# Fitting a nanobody to an OsmC peroxiredoxin

An arginine surrounded by acidic side chains marks a patch of strands and loops on our target, an OsmC family peroxiredoxin from Chloroflexota. The binder is a nanobody whose three variable loops, CDR1 to CDR3, all reach this patch. Every structure and binding effect described here is computed, with none measured in a laboratory.

Target sequence: MVLHIIDEQHVRLELDHEDGLAVDGSPFGPLQMLAASLALCTASVMEDYATTAQFHLHNLAIDLTWDYAEQPYRVGQMRMQLEIGPEVPASRQKALLRAAEHQCTVHNTLTNATQIHTTMEVVGAEQA

Starting nanobody: QVQLVESGGGLVQAGGSLRLSCAASGFIKLILSAWWYRQAPGKEREWVAAIYALSGRTWYADSVKGRFTISRDNAKNTVYLQMNSLKPEDTAVYYCNVKLLLRSGSLERYWGQGTQVTVSA

This is the structural model for those sequences.
Amino acid sequence: MVLHIIDEQHVRLELDHEDGLAVDGSPFGPLQMLAASLALCTASVMEDYATTAQFHLHNLAIDLTWDYAEQPYRVGQMRMQLEIGPEVPASRQKALLRAAEHQCTVHNTLTNATQIHTTMEVVGAEQA
Amino acid sequence: QVQLVESGGGLVQAGGSLRLSCAASGFIKLILSAWWYRQAPGKEREWVAAIYALSGRTWYADSVKGRFTISRDNAKNTVYLQMNSLKPEDTAVYYCNVKLLLRSGSLERYWGQGTQVTVSA
Repeated sequence: MVLHIIDEQHVRLELDHEDGLAVDGSPFGPLQMLAASLALCTASVMEDYATTAQFHLHNLAIDLTWDYAEQPYRVGQMRMQLEIGPEVPASRQKALLRAAEHQCTVHNTLTNATQIHTTMEVVGAEQA
Repeated sequence: QVQLVESGGGLVQAGGSLRLSCAASGFIKLILSAWWYRQAPGKEREWVAAIYALSGRTWYADSVKGRFTISRDNAKNTVYLQMNSLKPEDTAVYYCNVKLLLRSGSLERYWGQGTQVTVSA
């Protein structure tokens, strides 16, 4: 897959049937990585659905844009636009979208509260 | 404030060639993807070819593979369809469909008005 960094708040993922992820452009920082993980998870779920429904997904592109919110400063909204090719049967398109929305672990993680626990260790500060 | 202008259609004898153009103008930043469709009289519209403008990746319907080539010029916001070895069965109205990133930041899809291609025996 290829991830294009369109700007700081816009990434585009394109399915090219190559192994792994190639990144085109900059910056590829923490927020672009967060958006990329959502796009990759969505693409993977859509490919899994296509396999189960016995068609091959030749063409997939995902545009992901976002806006910030305050208090605290964070990503407040993400917008994902899916582009599929004519190989997707018309009868399967709604189910493909439902799979993309409901079966993606990253999507579910972002839309539900996640507890984060942090600890800190200072190494080399004492006698070994 | 977006305009799509299709051109390059016409009448050609079997075995001939035509080059269709689809030029986007107005308040646009770039083309993200482009598609060519065609519709013959009494038939359903069918897709022909597609390109992802950023990567240059292309793909084709089986009926045109090896004869048609889709390409783009990103600097001109223009997509092309080079049609070679034309057959009477290629006679149709050809439409481009483009996905644009507008200068507003919006992602929008536009259809062209269509251009007639007629291939005589």

Numbering runs sequentially along each chain, with no antibody scheme. Each variant is built on and compared with the baseline, the best design so far. Replaced residues always belong to the binder.

## CDR2 and its neighbors

Problem: Binder Trp35 rests against target Glu83, Gly85 and Pro86, Tyr52 meets Glu14, Leu60 and Ala61, Leu54 touches His4, and Trp59 hydrogen-bonds to Asn59. What does Trp35→Lys + Tyr52→His + Leu54→Thr + Trp59→Tyr do?

Solution: The variant ranks far lower and cannot be placed reliably. Lost hydrophobic surface may be responsible, but no single replacement can be blamed.

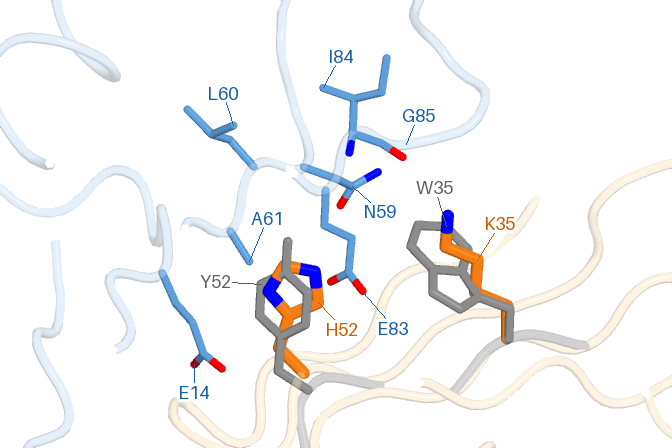
Tyr52→His + Trp35→Lys overlaid on the baseline pose near Glu14 and Glu83, with old side chains gray, new ones orange and target residues blue. The close-ups each come from a single predicted structure, whose polar contacts are dashed; some don't hold up in repeat predictions, and the text doesn't count them.

Problem: Binder Leu54 leans on target His4. How does Leu54→Val fare alone?

Solution: It is predicted to weaken binding greatly, leaving the docking uncertain. Valine may be too short to reach the histidine ring.

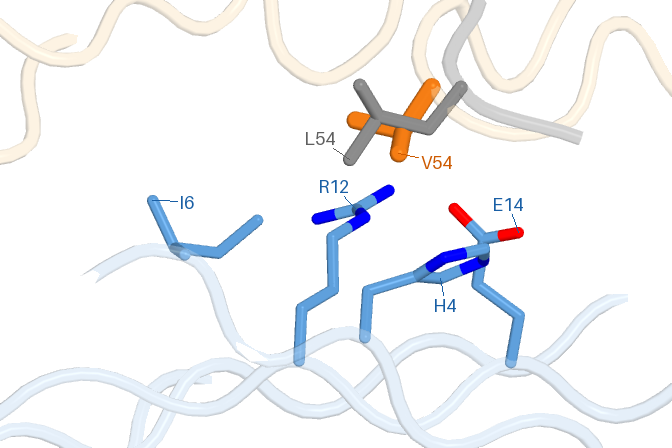
Leu54→Val beside target His4 and Ile6.

Problem: What about Leu54→Arg at the same contact with target His4?

Solution: This is computed to be strongly unfavorable, with no dependable pose. Length alone seems insufficient, and leucine's nonpolar shape probably matters.

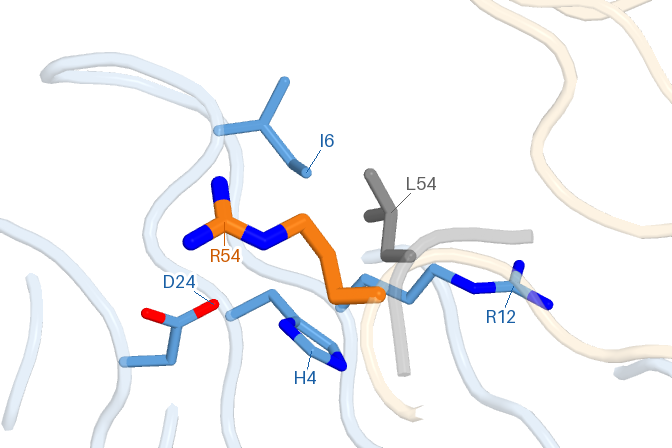
Leu54→Arg overlaid on the baseline pose near target His4 and Arg12.

## CDR3 and the surrounding loops

Problem: Binder Leu101 lies against target His10. What follows from Leu101→Arg?

Solution: The variant ranks far higher and becomes the baseline. Arginine touches target Ile6 and His10, hydrogen-bonds to His10 and forms a salt bridge with Asp7. Its long stem likely preserves packing while its positive tip reaches an acid that leucine cannot pair with. Elsewhere, binder Leu32 gains target His10 and Leu107 gains Thr65, while Trp35 leaves Gly85 and Pro86.

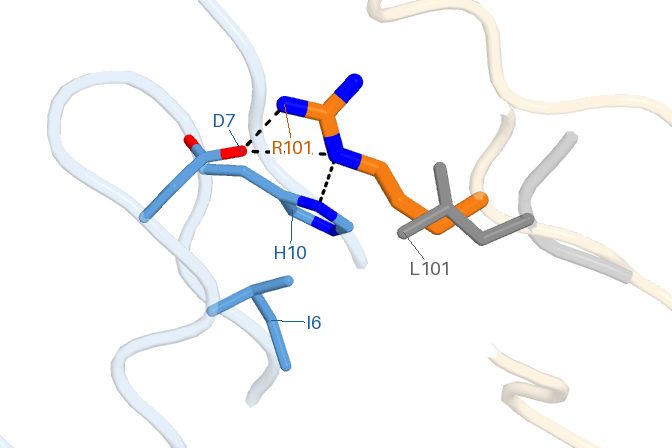
Leu101→Arg with target Ile6, Asp7 and His10.

Problem: Binder Leu32 touches target His10 and Arg12, Ser33 hydrogen-bonds to Glu83, Arg57 bonds to His17, His58 and Asn59, and Arg109 grazes Glu83. How does Leu32→Thr + Ser33→Arg + Arg57→Ile + Arg109→Met compare?

Solution: It ranks lower. Binder Arg33 gains a salt bridge to target Glu83 but sits near the positive Arg12. Binder Thr32 misses target His10, Ile57 trades hydrogen bonds for contact with Asp16, and Lys99 loses Asp63 and Gln81. Together these costs may outweigh the gains.

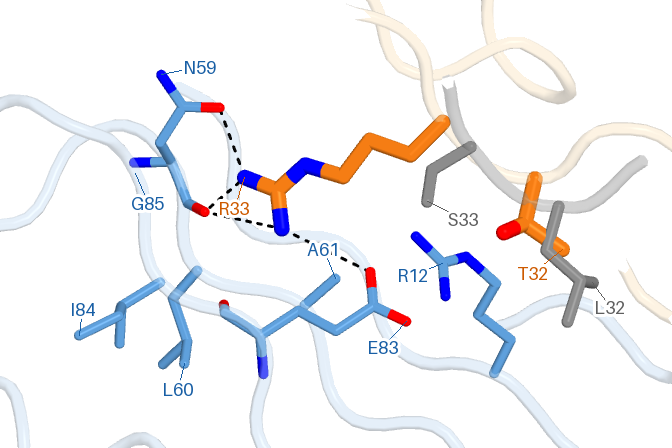
Ser33→Arg + Leu32→Thr near target Arg12, Asn59 and Glu83.

Problem: Binder Leu32 covers target His10 and Arg12, Tyr52 lies on Glu14 and Ala61, Leu54 meets His4, and Arg101 pairs with Asp7. What comes of Leu32→His + Tyr52→Arg + Leu54→Asn + Arg101→Tyr?

Solution: Predicted binding weakens sharply, and no trustworthy pose emerges. Disturbing several packing contacts and a salt bridge at once is a plausible cause.

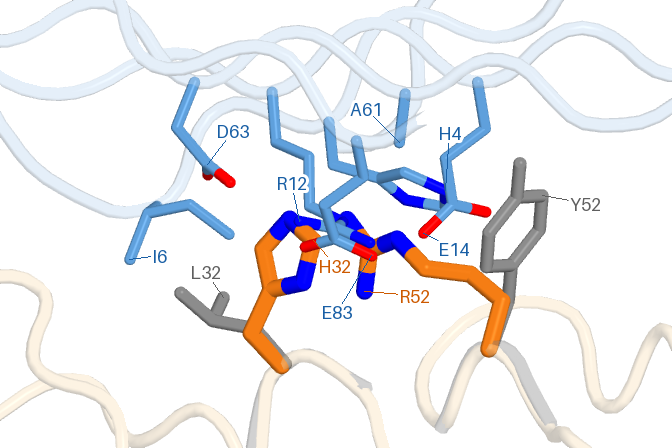
Tyr52→Arg + Leu32→His overlaid on the baseline pose near target Arg12 and Glu14.

Problem: Binder Lys29 and Arg101 both pair with target Asp7, while binder Leu32 and Leu107 both touch target His10. What is the effect of Lys29→Phe + Leu32→Ile + Arg101→Tyr + Leu107→Pro?

Solution: The set is computed to be very unfavorable, and its placement is unclear. Removing both positive partners of target Asp7 may contribute, though the effects cannot be separated.

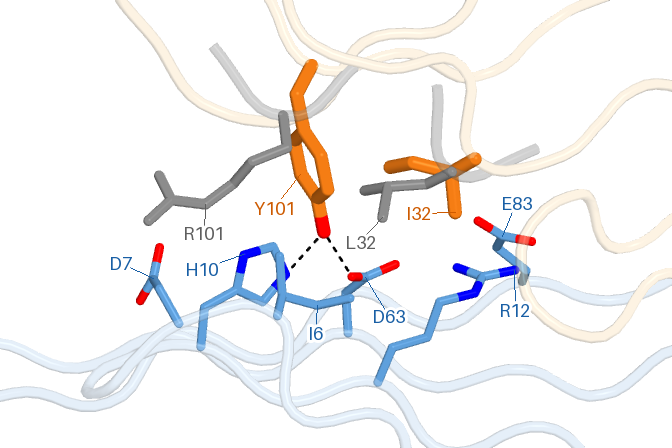
Arg101→Tyr + Leu32→Ile near target Asp7, His10 and Arg12.

## Along the target strand from His10 to Glu14

Problem: Binder Ser55 hydrogen-bonds to target Glu14. Where does Ser55→Asn rank?

Solution: It ranks far lower. Asparagine keeps that bond, and binder Arg57 even adds one to the backbone of target Leu15, so the contacts do not explain the drop.

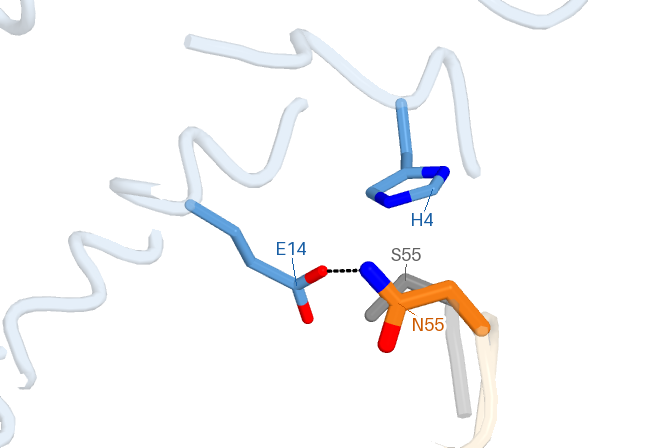
Ser55→Asn beside target His4 and Glu14.

Problem: Binder Leu30 brushes target Ile6, Leu32 touches His10 and Arg12, Tyr52 meets Glu14, Ala61 and the Leu60 backbone, and Gly105 has no lasting partner. What happens with Leu30→Lys + Leu32→Met + Tyr52→Trp + Gly105→Arg?

Solution: The combination is predicted to strengthen binding, and all four replacements carry forward. Binder Trp52 spreads over target Glu14, Asn59, Leu60 and Ala61 and hydrogen-bonds to Glu83, while Met32 adds Ile6. Binder Lys30 has no stable contact, and Arg105 only skims target Gln9. Broader packing is the likely benefit, although no replacement is tested alone.

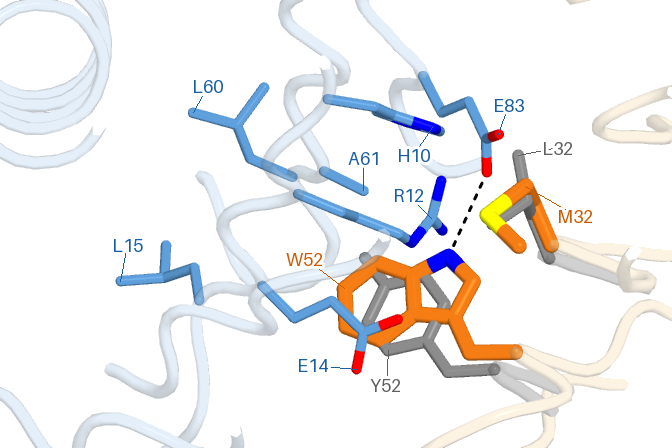
Tyr52→Trp + Leu32→Met near target Arg12, Glu14 and Glu83.

Problem: Binder Met32 spans target Ile6, His10 and Arg12, Arg101 pairs with Asp7, Arg105 skims Gln9, and Leu100 has no regular partner. How does Met32→Leu + Leu100→Ala + Arg101→Tyr + Arg105→Gly fare?

Solution: It is computed to be unfavorable. Binder Tyr101 packs against target Ile6, Asp7 and His10, but offers Asp7 a hydrogen bond in place of a salt bridge. Binder Leu32 reaches only target Arg12. Either loss could matter.

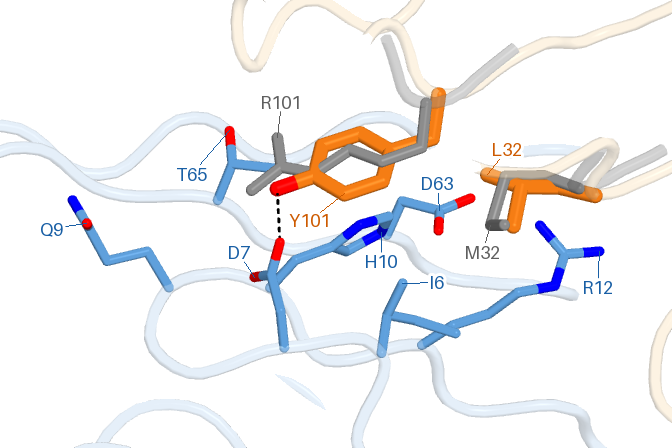
Arg101→Tyr + Met32→Leu near target Ile6, Asp7 and His10.

Problem: Binder Ser55 still bonds to target Glu14. What does Ser55→Asn do on the present baseline?

Solution: Again it ranks far lower, this time without a credible pose. The repeat suggests that this spot has little tolerance for a larger side chain.

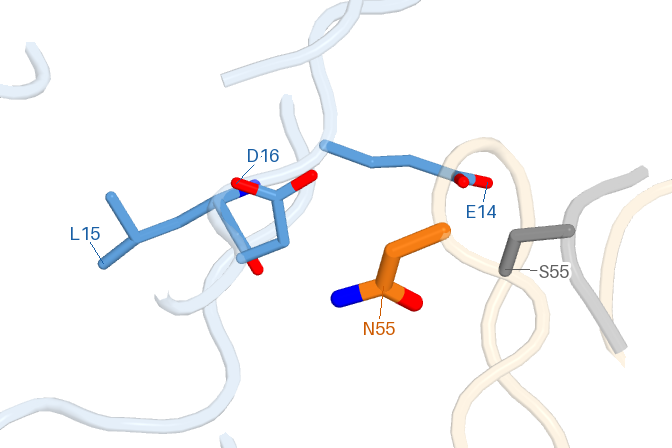
Ser55→Asn overlaid on the baseline pose near target Glu14, Leu15 and Asp16.

Problem: Target Glu14, the partner of binder Ser55, is negatively charged. What results from Ser55→Lys?

Solution: Binding is predicted to weaken greatly, and the docking is unresolved. As with asparagine, size may be the obstacle, despite the complementary charge.

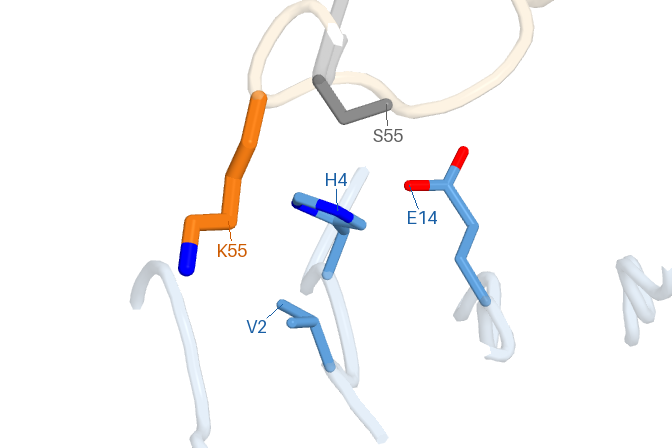
Ser55→Lys near target Val2, His4 and Glu14.

Problem: Binder Met32 lies across target Ile6, His10 and Arg12. How does Met32→Ile compare?

Solution: It ranks higher and becomes the baseline. Isoleucine keeps the same partners, while binder Leu54 gains target Ile6 and Leu107 gains Thr65. A stiffer, branched side chain may help the neighboring loops settle.

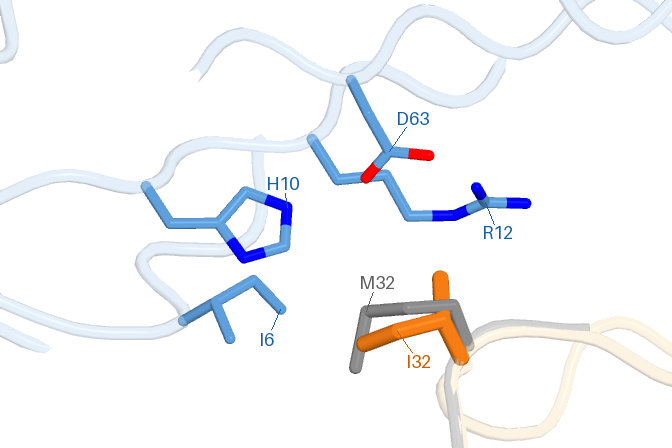
Met32→Ile with target Ile6, His10 and Arg12.

Problem: Binder Trp52 covers target Glu14 and Asn59 through Ala61, and bonds to Glu83. What does Trp52→Lys bring?

Solution: The replacement is computed to be highly unfavorable, with no reliable placement. Even between acids, a flexible positive chain probably cannot stand in for a broad ring.

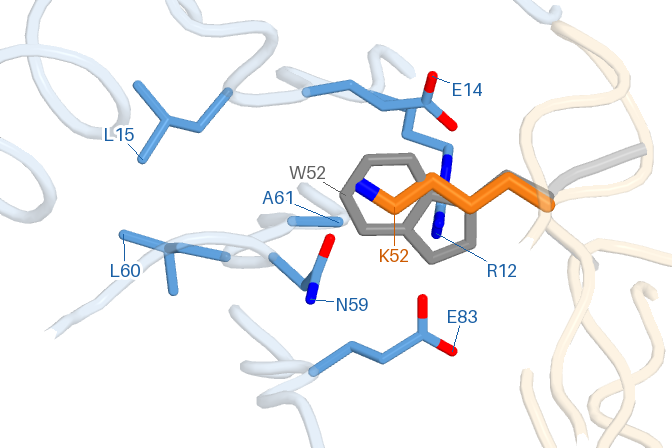
Trp52→Lys near target Glu14, Ala61 and Glu83.

## The CDR3 side and the wider interface

Problem: Binder Leu107 nestles among target His10, Asp63, Thr65 and Gln81, and its backbone bonds to Gln81. Where does Leu107→Thr land?

Solution: It ranks far lower. Threonine keeps the backbone bond and hydrogen-bonds to target His10, but no longer packs against Asp63, Thr65 or Gln81. Binder Arg57 also loses hydrogen bonds. The new polar contact apparently cannot repay these losses.

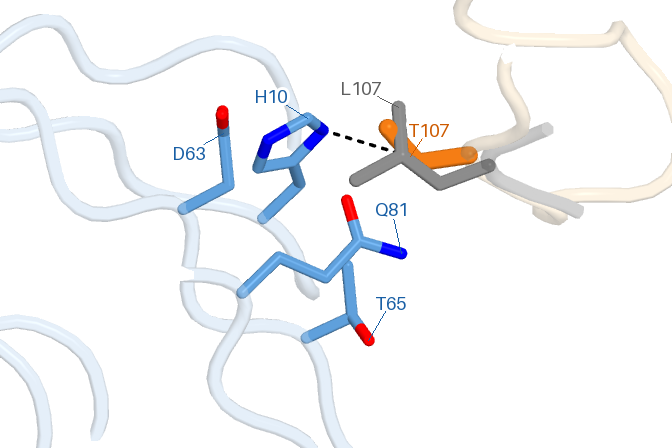
Leu107→Thr among target His10, Asp63, Thr65 and Gln81.

Problem: Given the same target partners around binder Leu107, what does Leu107→Pro do?

Solution: It is predicted to weaken binding. Proline retains target His10, Asp63 and the backbone bond, but gives up packing with Thr65 and Gln81, and binder Arg57 again loses bonds. Keeping target Asp63 might explain a milder penalty than threonine's.

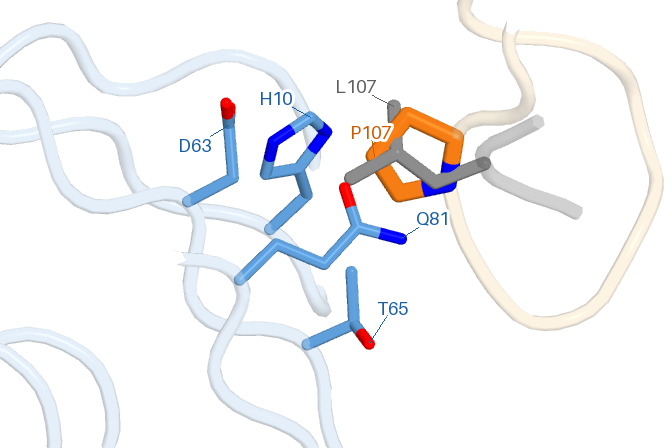
Leu107→Pro among target His10, Asp63, Thr65 and Gln81.

Problem: Binder Arg101 pairs with target Asp7 and bonds to His10. What is the effect of Arg101→Lys?

Solution: The ranking is essentially unchanged, so arginine stays. Lysine makes both interactions and touches target Ile6, although binder Lys29 loses its bridge to Asp7 and Trp52 its bond to Glu83. A positive charge on a long stem seems to be what counts.

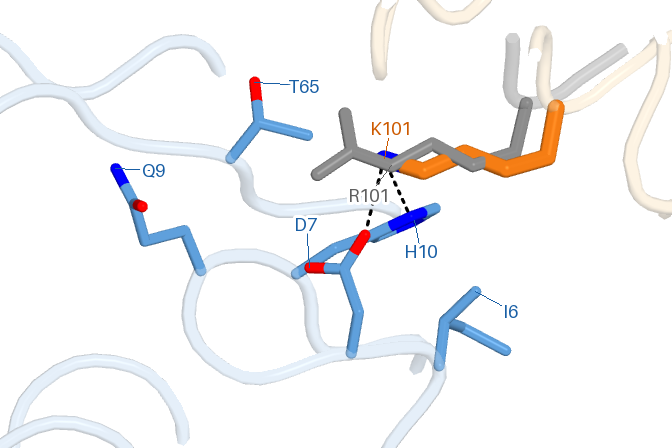
Arg101→Lys with target Ile6, Asp7 and His10.

Problem: Binder Lys30 grazes target Ile6, Ile32 spans Ile6, His10 and Arg12, Trp52 covers the Ala61 patch, and Arg105 bonds to Gln9. What follows from Lys30→Asn + Ile32→Gly + Trp52→Phe + Arg105→Ser?

Solution: The variant ranks far lower and lacks a convincing pose. Every replacement shrinks a side chain, so lost packing is a likely shared cause.

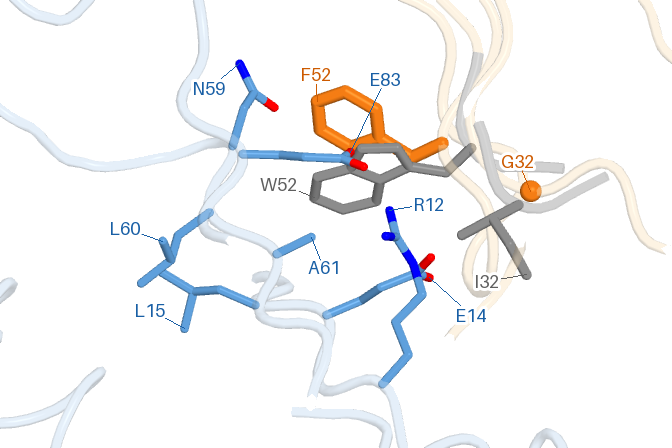
Trp52→Phe + Ile32→Gly overlaid on the baseline pose near target Arg12, Glu14 and Glu83.

## The whole interface

The best design is the Met32→Ile variant, which differs from the start by Leu30→Lys + Leu32→Ile + Tyr52→Trp + Leu101→Arg + Gly105→Arg. It ranks far higher than the starting nanobody, and its interface is predicted with confidence.

Final nanobody: QVQLVESGGGLVQAGGSLRLSCAASGFIKKIISAWWYRQAPGKEREWVAAIWALSGRTWYADSVKGRFTISRDNAKNTVYLQMNSLKPEDTAVYYCNVKLRLRSRSLERYWGQGTQVTVSA

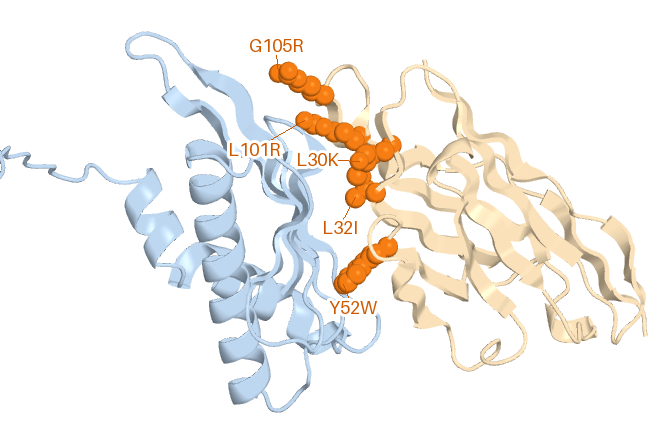
The final complex, with the target pale blue, the binder pale orange and side chains that differ from the start as orange spheres.

The predictions favor a long positive side chain, arginine or lysine, at binder position 101 to engage target Asp7 and His10. They also favor well-fitted packing: isoleucine at 32 over target Ile6, His10 and Arg12, leucine at 54 against His4, and leucine at 107 reaching Thr65 and Gln81. Position 52 appears to suit a broad aromatic ring that can hydrogen-bond, though tryptophan's gain comes only in combination. Position 55 does best with its small serine beside target Glu14.

The replacements to avoid, by these predictions, are those that trim the packing residues, enlarge binder Ser55 or remove the charge at 101. A nearby target acid is not reason enough to add a positive residue, as lysine at 52 and 55 shows. Charge is favored where the side chain also preserves the fit.